Designing an antibody Fv against a bacterial RNA-binding S4 domain-containing protein

How does an antibody grip a surface crowded with arginine and lysine? This site on a bacterial RNA-binding S4 domain-containing protein offers long, flexible side chains with charged tips and hydrocarbon stems, mixed with a few acidic and nonpolar residues. A binder has to compensate for the water it strips from them.

Target sequence: MESTRVDRWLWAVRLTKTRSDAAAACKGGHVRVNDRPAKAATSVSPGDEVRARVGDKTKVVEVVRVIQKRVGAADAATCFIDRTPAPPPEAAIPVARRDRGAGRPTKRERRVLDKFRTGQL

Starting design: VH: QVQLVQSGAEVKKPGSSVKVSCKASGYTFTDYSIHWVRQAPGQGLEWMGEIDLKADMIDYNQRFKGRVTITADESTSTAYMELSSLRSEDTAVYYCARADNRERQVFDIWGQGTLVTVSS VL: DIVMTQTPLSLSVTPGQPASISCRSSQSLTLFSGPSRVHWYLQKPGQSPQLLIYEASKRFSGVPDRFSGSGSGTDFTLKISRVEAEDVGVYYCMQNLYNPETFGQGTKLEIK

Backbone model:
Amino acid sequence: MESTRVDRWLWAVRLTKTRSDAAAACKGGHVRVNDRPAKAATSVSPGDEVRARVGDKTKVVEVVRVIQKRVGAADAATCFIDRTPAPPPEAAIPVARRDRGAGRPTKRERRVLDKFRTGQL
Amino acid sequence: QVQLVQSGAEVKKPGSSVKVSCKASGYTFTDYSIHWVRQAPGQGLEWMGEIDLKADMIDYNQRFKGRVTITADESTSTAYMELSSLRSEDTAVYYCARADNRERQVFDIWGQGTLVTVSS
Amino acid sequence: DIVMTQTPLSLSVTPGQPASISCRSSQSLTLFSGPSRVHWYLQKPGQSPQLLIYEASKRFSGVPDRFSGSGSGTDFTLKISRVEAEDVGVYYCMQNLYNPETFGQGTKLEIK
């Protein structure tokens, strides 16, 4: 049975850029293993769920292989299953449906339209 | 010049402890991890563990289960390996080796080795 | 623990002749597309080990081109195209993909 420290694993599978980033994420309270707060030395094994926030991104992954040395991106992807929830879809409401004479979209409606036009789905 | 220089040979009694030092020079100490590998007389190589100060990571071979302690002092660029509850089977040459903590992660520089003899 | 099995354990070679050393792992050391995490060290008589080949096939700086490595999955080979007197010693394969890091038993190379 294999297990390793979660901080080492996060780095090994490239969920953090450096070993220091992985350790800092754990010390900062940004890592959970099986829905419980994790310390840097918390063990992970195949089948465990790891939730980690690095910068502005949160990843939720299931552990598949417990490697301890950093590998390339394609290999790293084989070591976990990405279960990060997709962002909620932005509503794609056509402005043409708002026929209010000289009416203009509200500020909130304008922000939805801008996201749609920039391809943010 | 990059080198790892280890403390001198030791003769120990069973049940005692030994602490081997490994002083690094010629490079930025925290850019590399330090590993410990031992070799019993006439035998192969056995990995004992690793310390990476920048990442605050220490890992052990569980075969030594609580008998090995690896530490380092950044201010002196020195790593230490302490092995407790010594047995005659712990008679070996103990090596330190560095590994880059980014790409290759292989032992490119080794210390000269420290003979530890455990005898009754 | 990943078992690394070397064959032969001892090899006696006439100078100038080739030598080949096999290393087989108990699990694959190659994931999808990246390099295999198998490395080769030489320990010359009375010396510390020194790195020869890393990631199965990459020659470390300063290592003569008569040394080559190959293999993937569970089977790896170190070859010396023309053995020289300075090549005597014990050759170890090693894996560092899984904890604990493990070495093969060693292959002693002697000159005939």

Every structure and outcome here comes from a model's prediction, and none has been measured. Binder residues carry the prefix VH or VL, and all others belong to the target. Numbering runs sequentially along each chain. Each step is compared with the baseline, the best design so far.

Step 1. Does VL Leu31Ile make the binder hold more tightly or more loosely? Prediction: far more loosely. In CDR-L1, VL Leu31 rests against Val71 and Asp75, whereas the variant has no reliable pose. Since the side chains are isomers, shape probably matters here: isoleucine branches closer to the backbone.

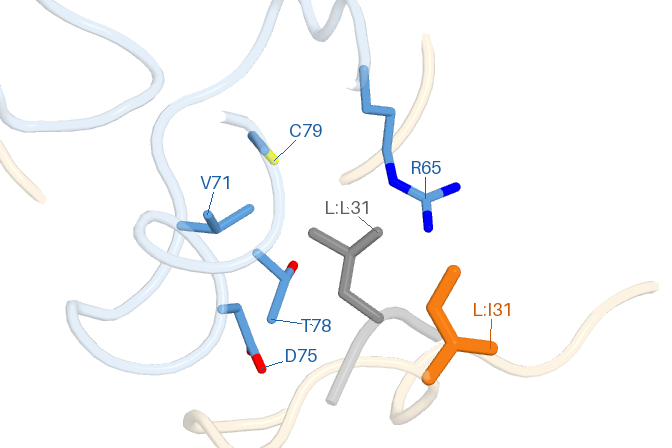
VL Leu31Ile near Val71, Asp75 and Thr78, with the old side chain gray, the new one orange and target residues blue. Only one of the repeated predictions is pictured each time, with dashes for its possible hydrogen bonds; the text counts only contacts that most of the models share.

Step 2. Will VL Asn96Ser let the binder engage the target more strongly? Prediction: no, less strongly. The CDR-L3 asparagine lies against Lys69. Serine may be too short to do the same, but the modelled complex is too uncertain to show its contacts.

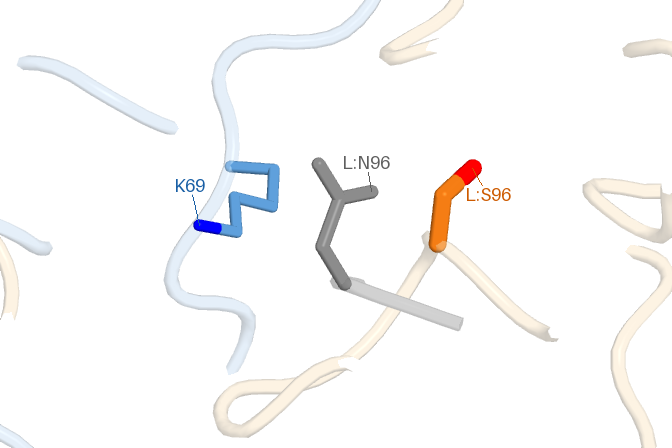
VL Asn96Ser beside target Lys69.

Step 3. Do VH Asn101Asp and VL Asn96Trp together impair binding? Prediction: yes, severely. In the baseline, VH Asn101 of CDR-H3 only grazes Trp11 and Arg19, while VL Asn96 meets Lys69. The variant cannot be placed with confidence. A bulky indole might crowd the lysine, though neither edit can be blamed separately.

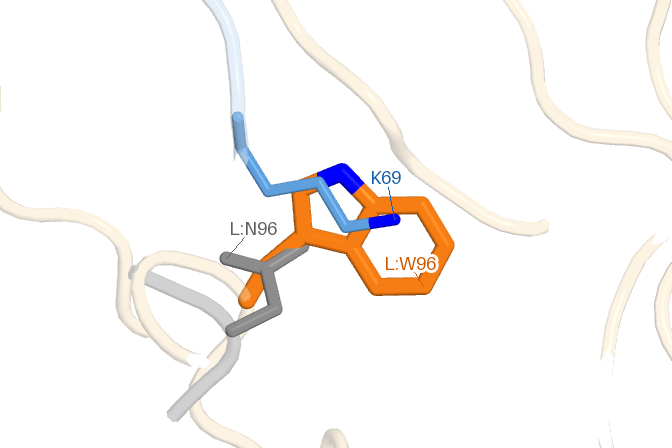
VL Asn96Trp beside target Lys69.

Step 4. Would a variant with VL Leu31His and VL Asn96Asp bind better or worse? Prediction: much worse. A polar ring replaces the leucine against Val71 and Asp75, and an acid replaces the amide against Lys69. An acid near lysine sounds attractive, yet no dependable pose emerges to show a salt bridge or separate the effects.

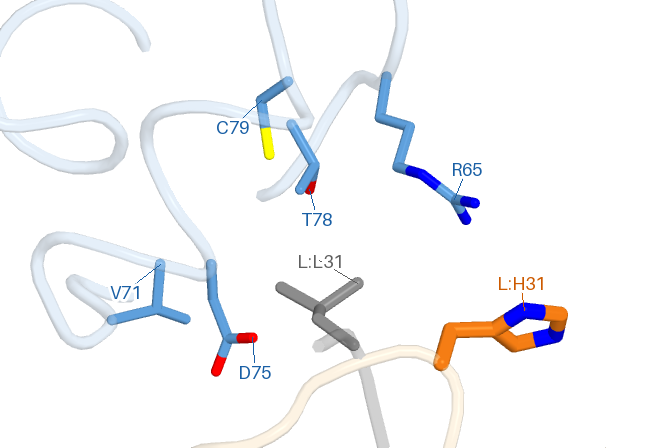
VL Leu31His near target Val71, Asp75 and Thr78.

Step 5. Is the VL Gly34Leu variant a stronger binder? Prediction: no, a far weaker one. This CDR-L1 glycine makes a backbone hydrogen bond to Asp75, and with leucine the binding geometry is unresolved. The loop may need glycine's small size or its freedom to adopt unusual backbone angles.

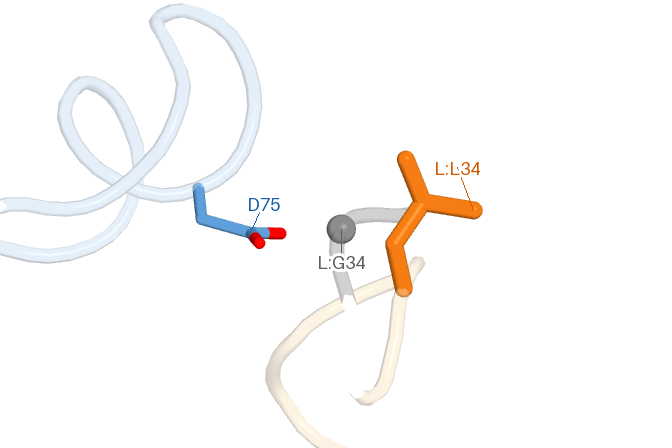
VL Gly34Leu beside target Asp75.

Step 6. What is the verdict on VL Glu101Leu? Prediction: strongly detrimental. The CDR-L3 glutamate forms a hydrogen bond with Gln68 and a salt bridge with Lys69. Leucine's side chain can supply neither, a plausible reason for the loss, although the variant has no trustworthy pose. The starting design is still the baseline.

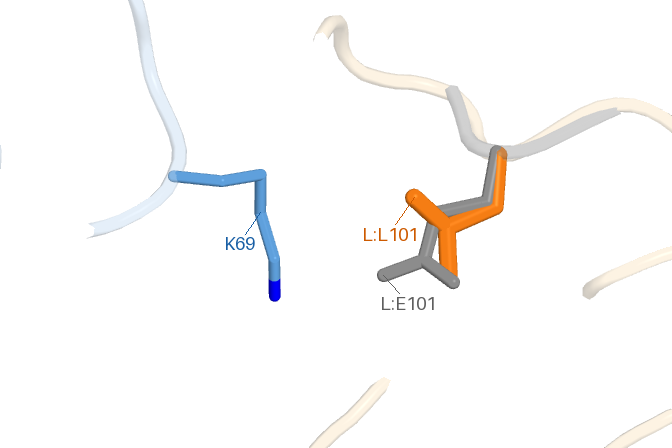
VL Glu101Leu near target Lys69, with the old binder laid onto the new pose.

Step 7. Does VL Arg37Phe tighten or loosen binding? Prediction: it tightens it. The CDR-L1 arginine hydrogen-bonds to the backbone of Arg70, while phenylalanine lies against Lys69 and Val71. The ring probably suits their hydrocarbon surfaces, and it removes a positive charge from a basic neighbourhood. Nearby, VL Ser33 gains a hydrogen bond to Asp75 and VL Asn96 a backbone bond to Gln68, while some contacts lapse, including the bond from VL Gly34 to Asp75. The edit joins the baseline.

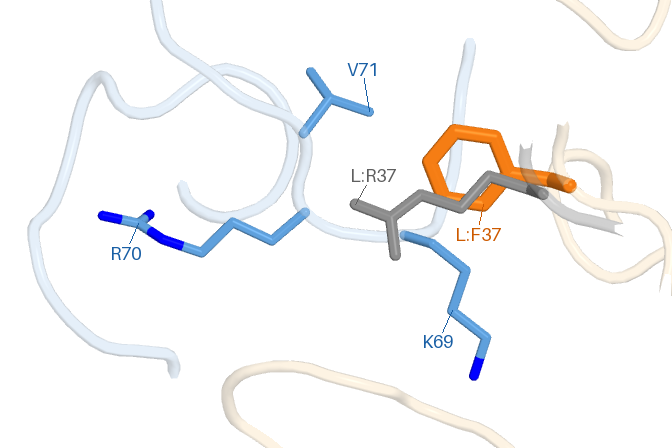
VL Arg37Phe with target Lys69, Arg70 and Val71.

Step 8. Will VL Phe32Val make the binder engage more strongly? Prediction: yes, more strongly. The CDR-L1 phenylalanine touches Ala74 and Thr78 and makes a backbone hydrogen bond to Asp75. Valine keeps that bond and the Thr78 contact, suggesting that a compact side chain is enough. Elsewhere, VH Asn101 gains a hydrogen bond to Arg19 as VH Lys54 loses its backbone bond to Ser20, so the benefit may not be wholly local. This edit is carried forward.

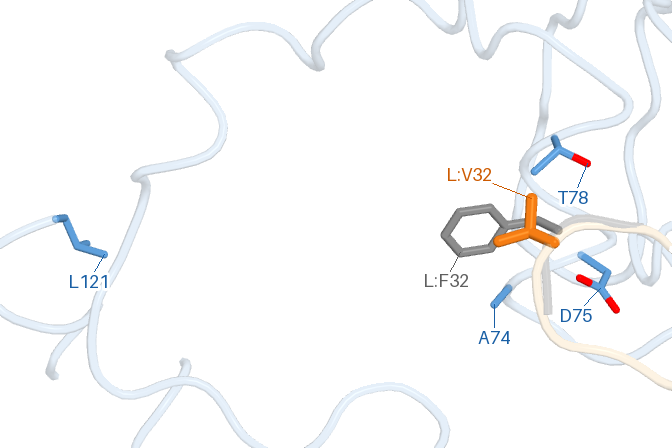
VL Phe32Val with target Ala74, Asp75 and Thr78.

Step 9. Does VH Met57Gln impair binding? Prediction: yes, greatly. In CDR-H2, methionine nestles among Arg5, Asp7, Arg8 and Arg19. Glutamine touches and hydrogen-bonds to Asp7 and Arg19 but gives up Arg5 and Arg8, and CDR-H3 loses hydrogen bonds to Arg19 and Arg70. New polar contacts apparently cannot repay the loss of broad, flexible packing, even among charged residues.

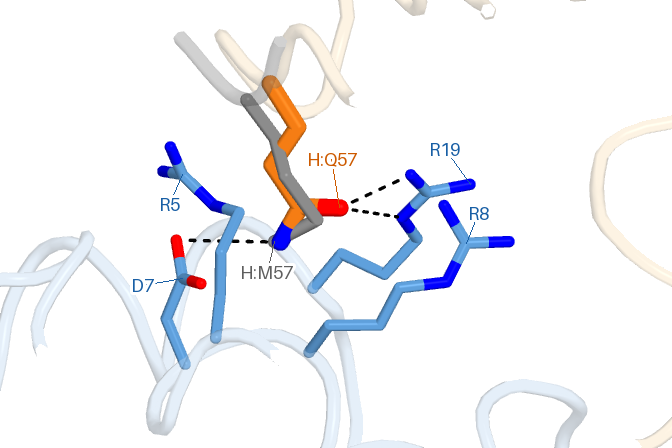
VH Met57Gln among target Arg5, Asp7, Arg8 and Arg19.

Step 10. Does the VL Gly34His variant bind the target better or worse than the baseline? Prediction: far worse. In the current baseline, the glycine again makes its backbone hydrogen bond to Asp75, which histidine only brushes. Together with the leucine result, this suggests that the loop has little tolerance for bulk here, whether polar or nonpolar.

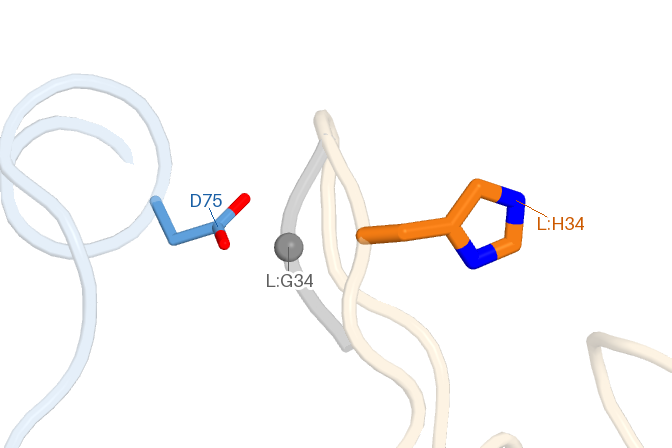
VL Gly34His beside target Asp75.

Step 11. Is a variant with VH Gln105Leu and VL Glu101Gln a stronger binder? Prediction: no, a much weaker one. VH Gln105 in CDR-H3 contacts Trp11, Lys69 and Arg70 and hydrogen-bonds to the Arg70 backbone, while leucine finds no lasting partner. At VL 101, glutamine loses the Lys69 salt bridge and reduces the Gln68 hydrogen bond to a faint touch. The bridge from VH Asp59 to Arg8 also disappears. Either edit, or both, could be responsible.

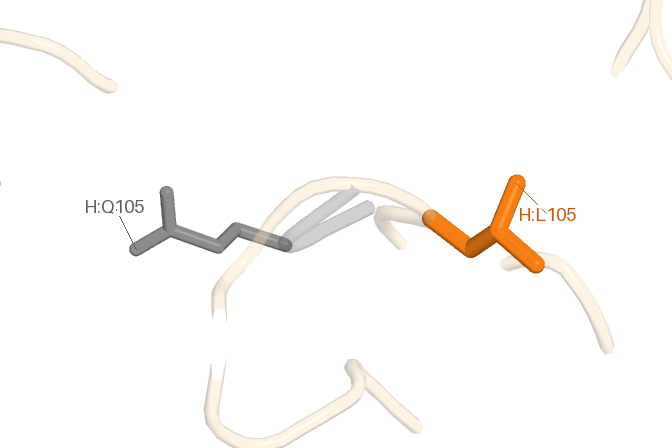
VH Gln105Leu, with the old binder laid onto the new pose and no target residue close enough to draw.

Step 12. What is the verdict on VL Val32Gly? Prediction: detrimental. Valine supplies packing against Thr78 and a backbone bond to Asp75. Glycine scarcely reaches Asp75, and neighbouring VL Ser33 loses its hydrogen bonds to that residue too. With valine ahead of both phenylalanine and glycine, a modest side chain seems best at seating this loop.

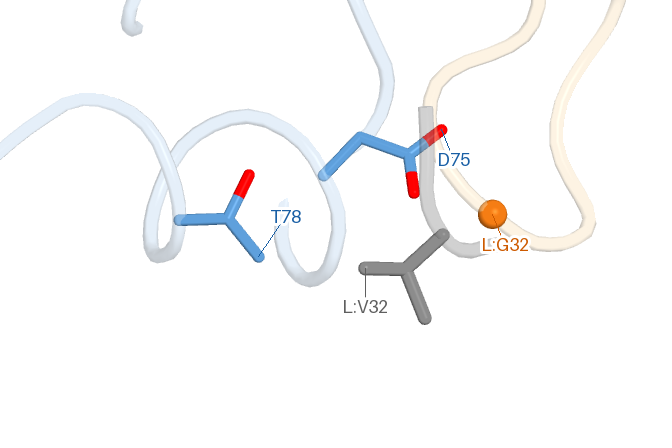
VL Val32Gly with target Asp75 and Thr78.

Step 13. Does the VH Gln105Glu variant hold more tightly or more loosely? Prediction: more loosely. Glutamate forms salt bridges with Arg8 and Arg19 in place of glutamine's contacts with Trp11, Lys69 and Arg70, including the bond to the Arg70 backbone. The amide can donate a hydrogen bond, as neither a carboxylate nor leucine's side chain can, and that may be worth more here than added charge pairing.

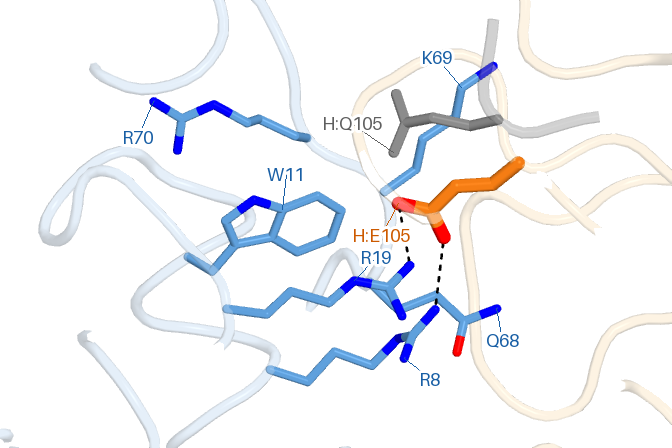
VH Gln105Glu among target Arg8, Trp11, Arg19, Lys69 and Arg70.

Step 14. Will VH Ile58Leu with VL Leu97Arg strengthen engagement? Prediction: no, it becomes far weaker. VH Ile58 in CDR-H2 makes a backbone hydrogen bond to Arg5. VL Leu97 in CDR-L3 leans on Ile67 and pairs backbone to backbone with Gln68. The variant yields no convincing pose. Arginine seems ill suited to a nonpolar contact on a basic target, but its effect is not isolated.

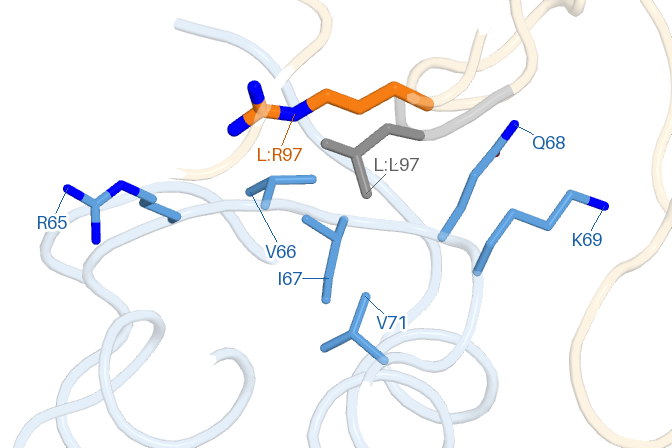
VL Leu97Arg near target Arg65, Ile67, Gln68 and Lys69.

Step 15. Does VH Asn101Ser impair binding? Prediction: yes, by a wide margin. Asparagine lies against Arg19 and hydrogen-bonds to it, whereas serine keeps no consistent target contact. VH Gln105 also trades its bond to the Arg70 backbone for a bond to Lys69. Serine is polar too, so the likely shortfall is reach.

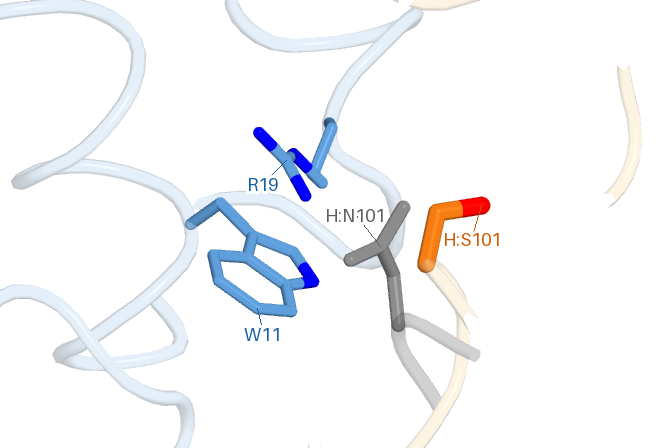
VH Asn101Ser with target Trp11 and Arg19.

Step 16. Would the VL Tyr98Leu variant bind better or worse than the baseline? Prediction: much worse. The CDR-L3 tyrosine covers Val66 and Ile67, but leucine merely skims Val66 and Gln68. CDR-H3 also loses hydrogen bonds to Arg19 and Arg70. The broad ring probably spans this target loop in a way that leucine cannot.

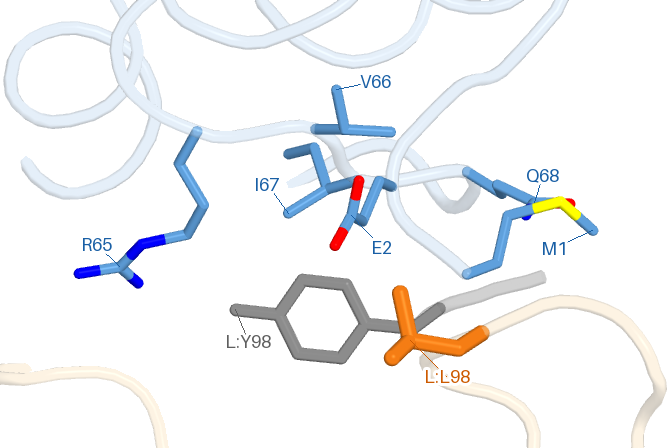
VL Tyr98Leu near target Glu2, Val66, Ile67 and Gln68.

Step 17. Do VH Arg102Tyr and VL Pro35Val together make a stronger binder? Prediction: yes, stronger. Neither original residue has a stable target contact. In CDR-H3, tyrosine settles against Trp11, Thr18 and Arg70 and hydrogen-bonds to the Arg19 backbone, while in CDR-L1 the new valine just brushes Asp75. VL Val32 gains packing against Asp75, though VH Met57 loses Arg5 and VH Gln105 loses Trp11. Exchanging a positive charge for a well-packed ring is a plausible benefit, but removing proline could also help its loop, so the credit stays with the pair. Both are kept.

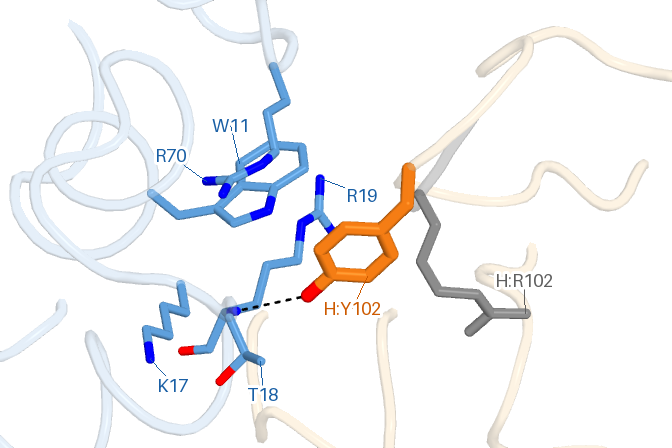
VH Arg102Tyr with target Trp11, Thr18, Arg19 and Arg70.

The best design overall combines VL Phe32Val, VL Pro35Val, VL Arg37Phe and VH Arg102Tyr. It is predicted to bind far better than the start, with a confidently modelled interface.

Final design: VH: QVQLVQSGAEVKKPGSSVKVSCKASGYTFTDYSIHWVRQAPGQGLEWMGEIDLKADMIDYNQRFKGRVTITADESTSTAYMELSSLRSEDTAVYYCARADNYERQVFDIWGQGTLVTVSS VL: DIVMTQTPLSLSVTPGQPASISCRSSQSLTLVSGVSFVHWYLQKPGQSPQLLIYEASKRFSGVPDRFSGSGSGTDFTLKISRVEAEDVGVYYCMQNLYNPETFGQGTKLEIK

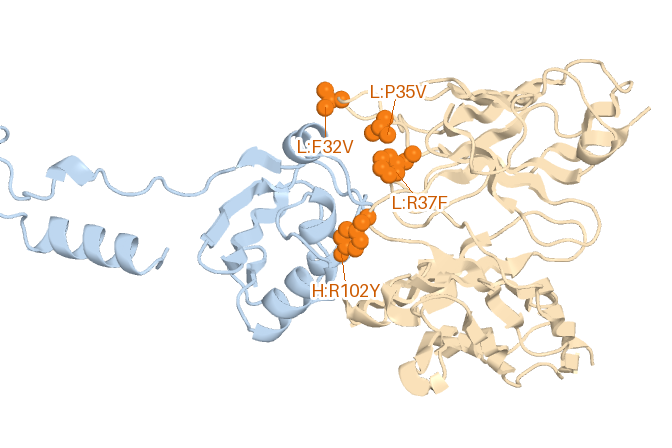
The whole final complex, with the target pale blue, the binder pale orange and side chains that differ from the start as orange spheres.

So what does this target want from a binder? The predictions favor acids in particular places, surrounded by close packing. VH Glu50, VH Asp52 and VH Asp59 form salt bridges across the Arg8 and Arg19 patch, although no step tests them, and VL Glu101 pairs with Lys69. Around that patch and Arg70, the favored side chains are a flexible methionine at VH 57 and neutral amides at VH 101 and VH 105. Tyrosine at VH 102 is favored in company with valine at VL 35.

Along the target stretch from Val66 to Thr78, the predictions favor aromatic rings at VL 37 and VL 98, leucine at VL 31, compact valine at VL 32, glycine at VL 34 and asparagine at VL 96. VL Ser33 bonds to Asp75, and VL Leu97 covers Ile67, though neither is tested alone. The predictions argue against adding bulk at VL 34, stripping VL 32 of its side chain, shortening the contacting asparagines or leaving arginine at VL 37. They also warn against trading established packing for a new hydrogen bond or salt bridge simply because the target is charged.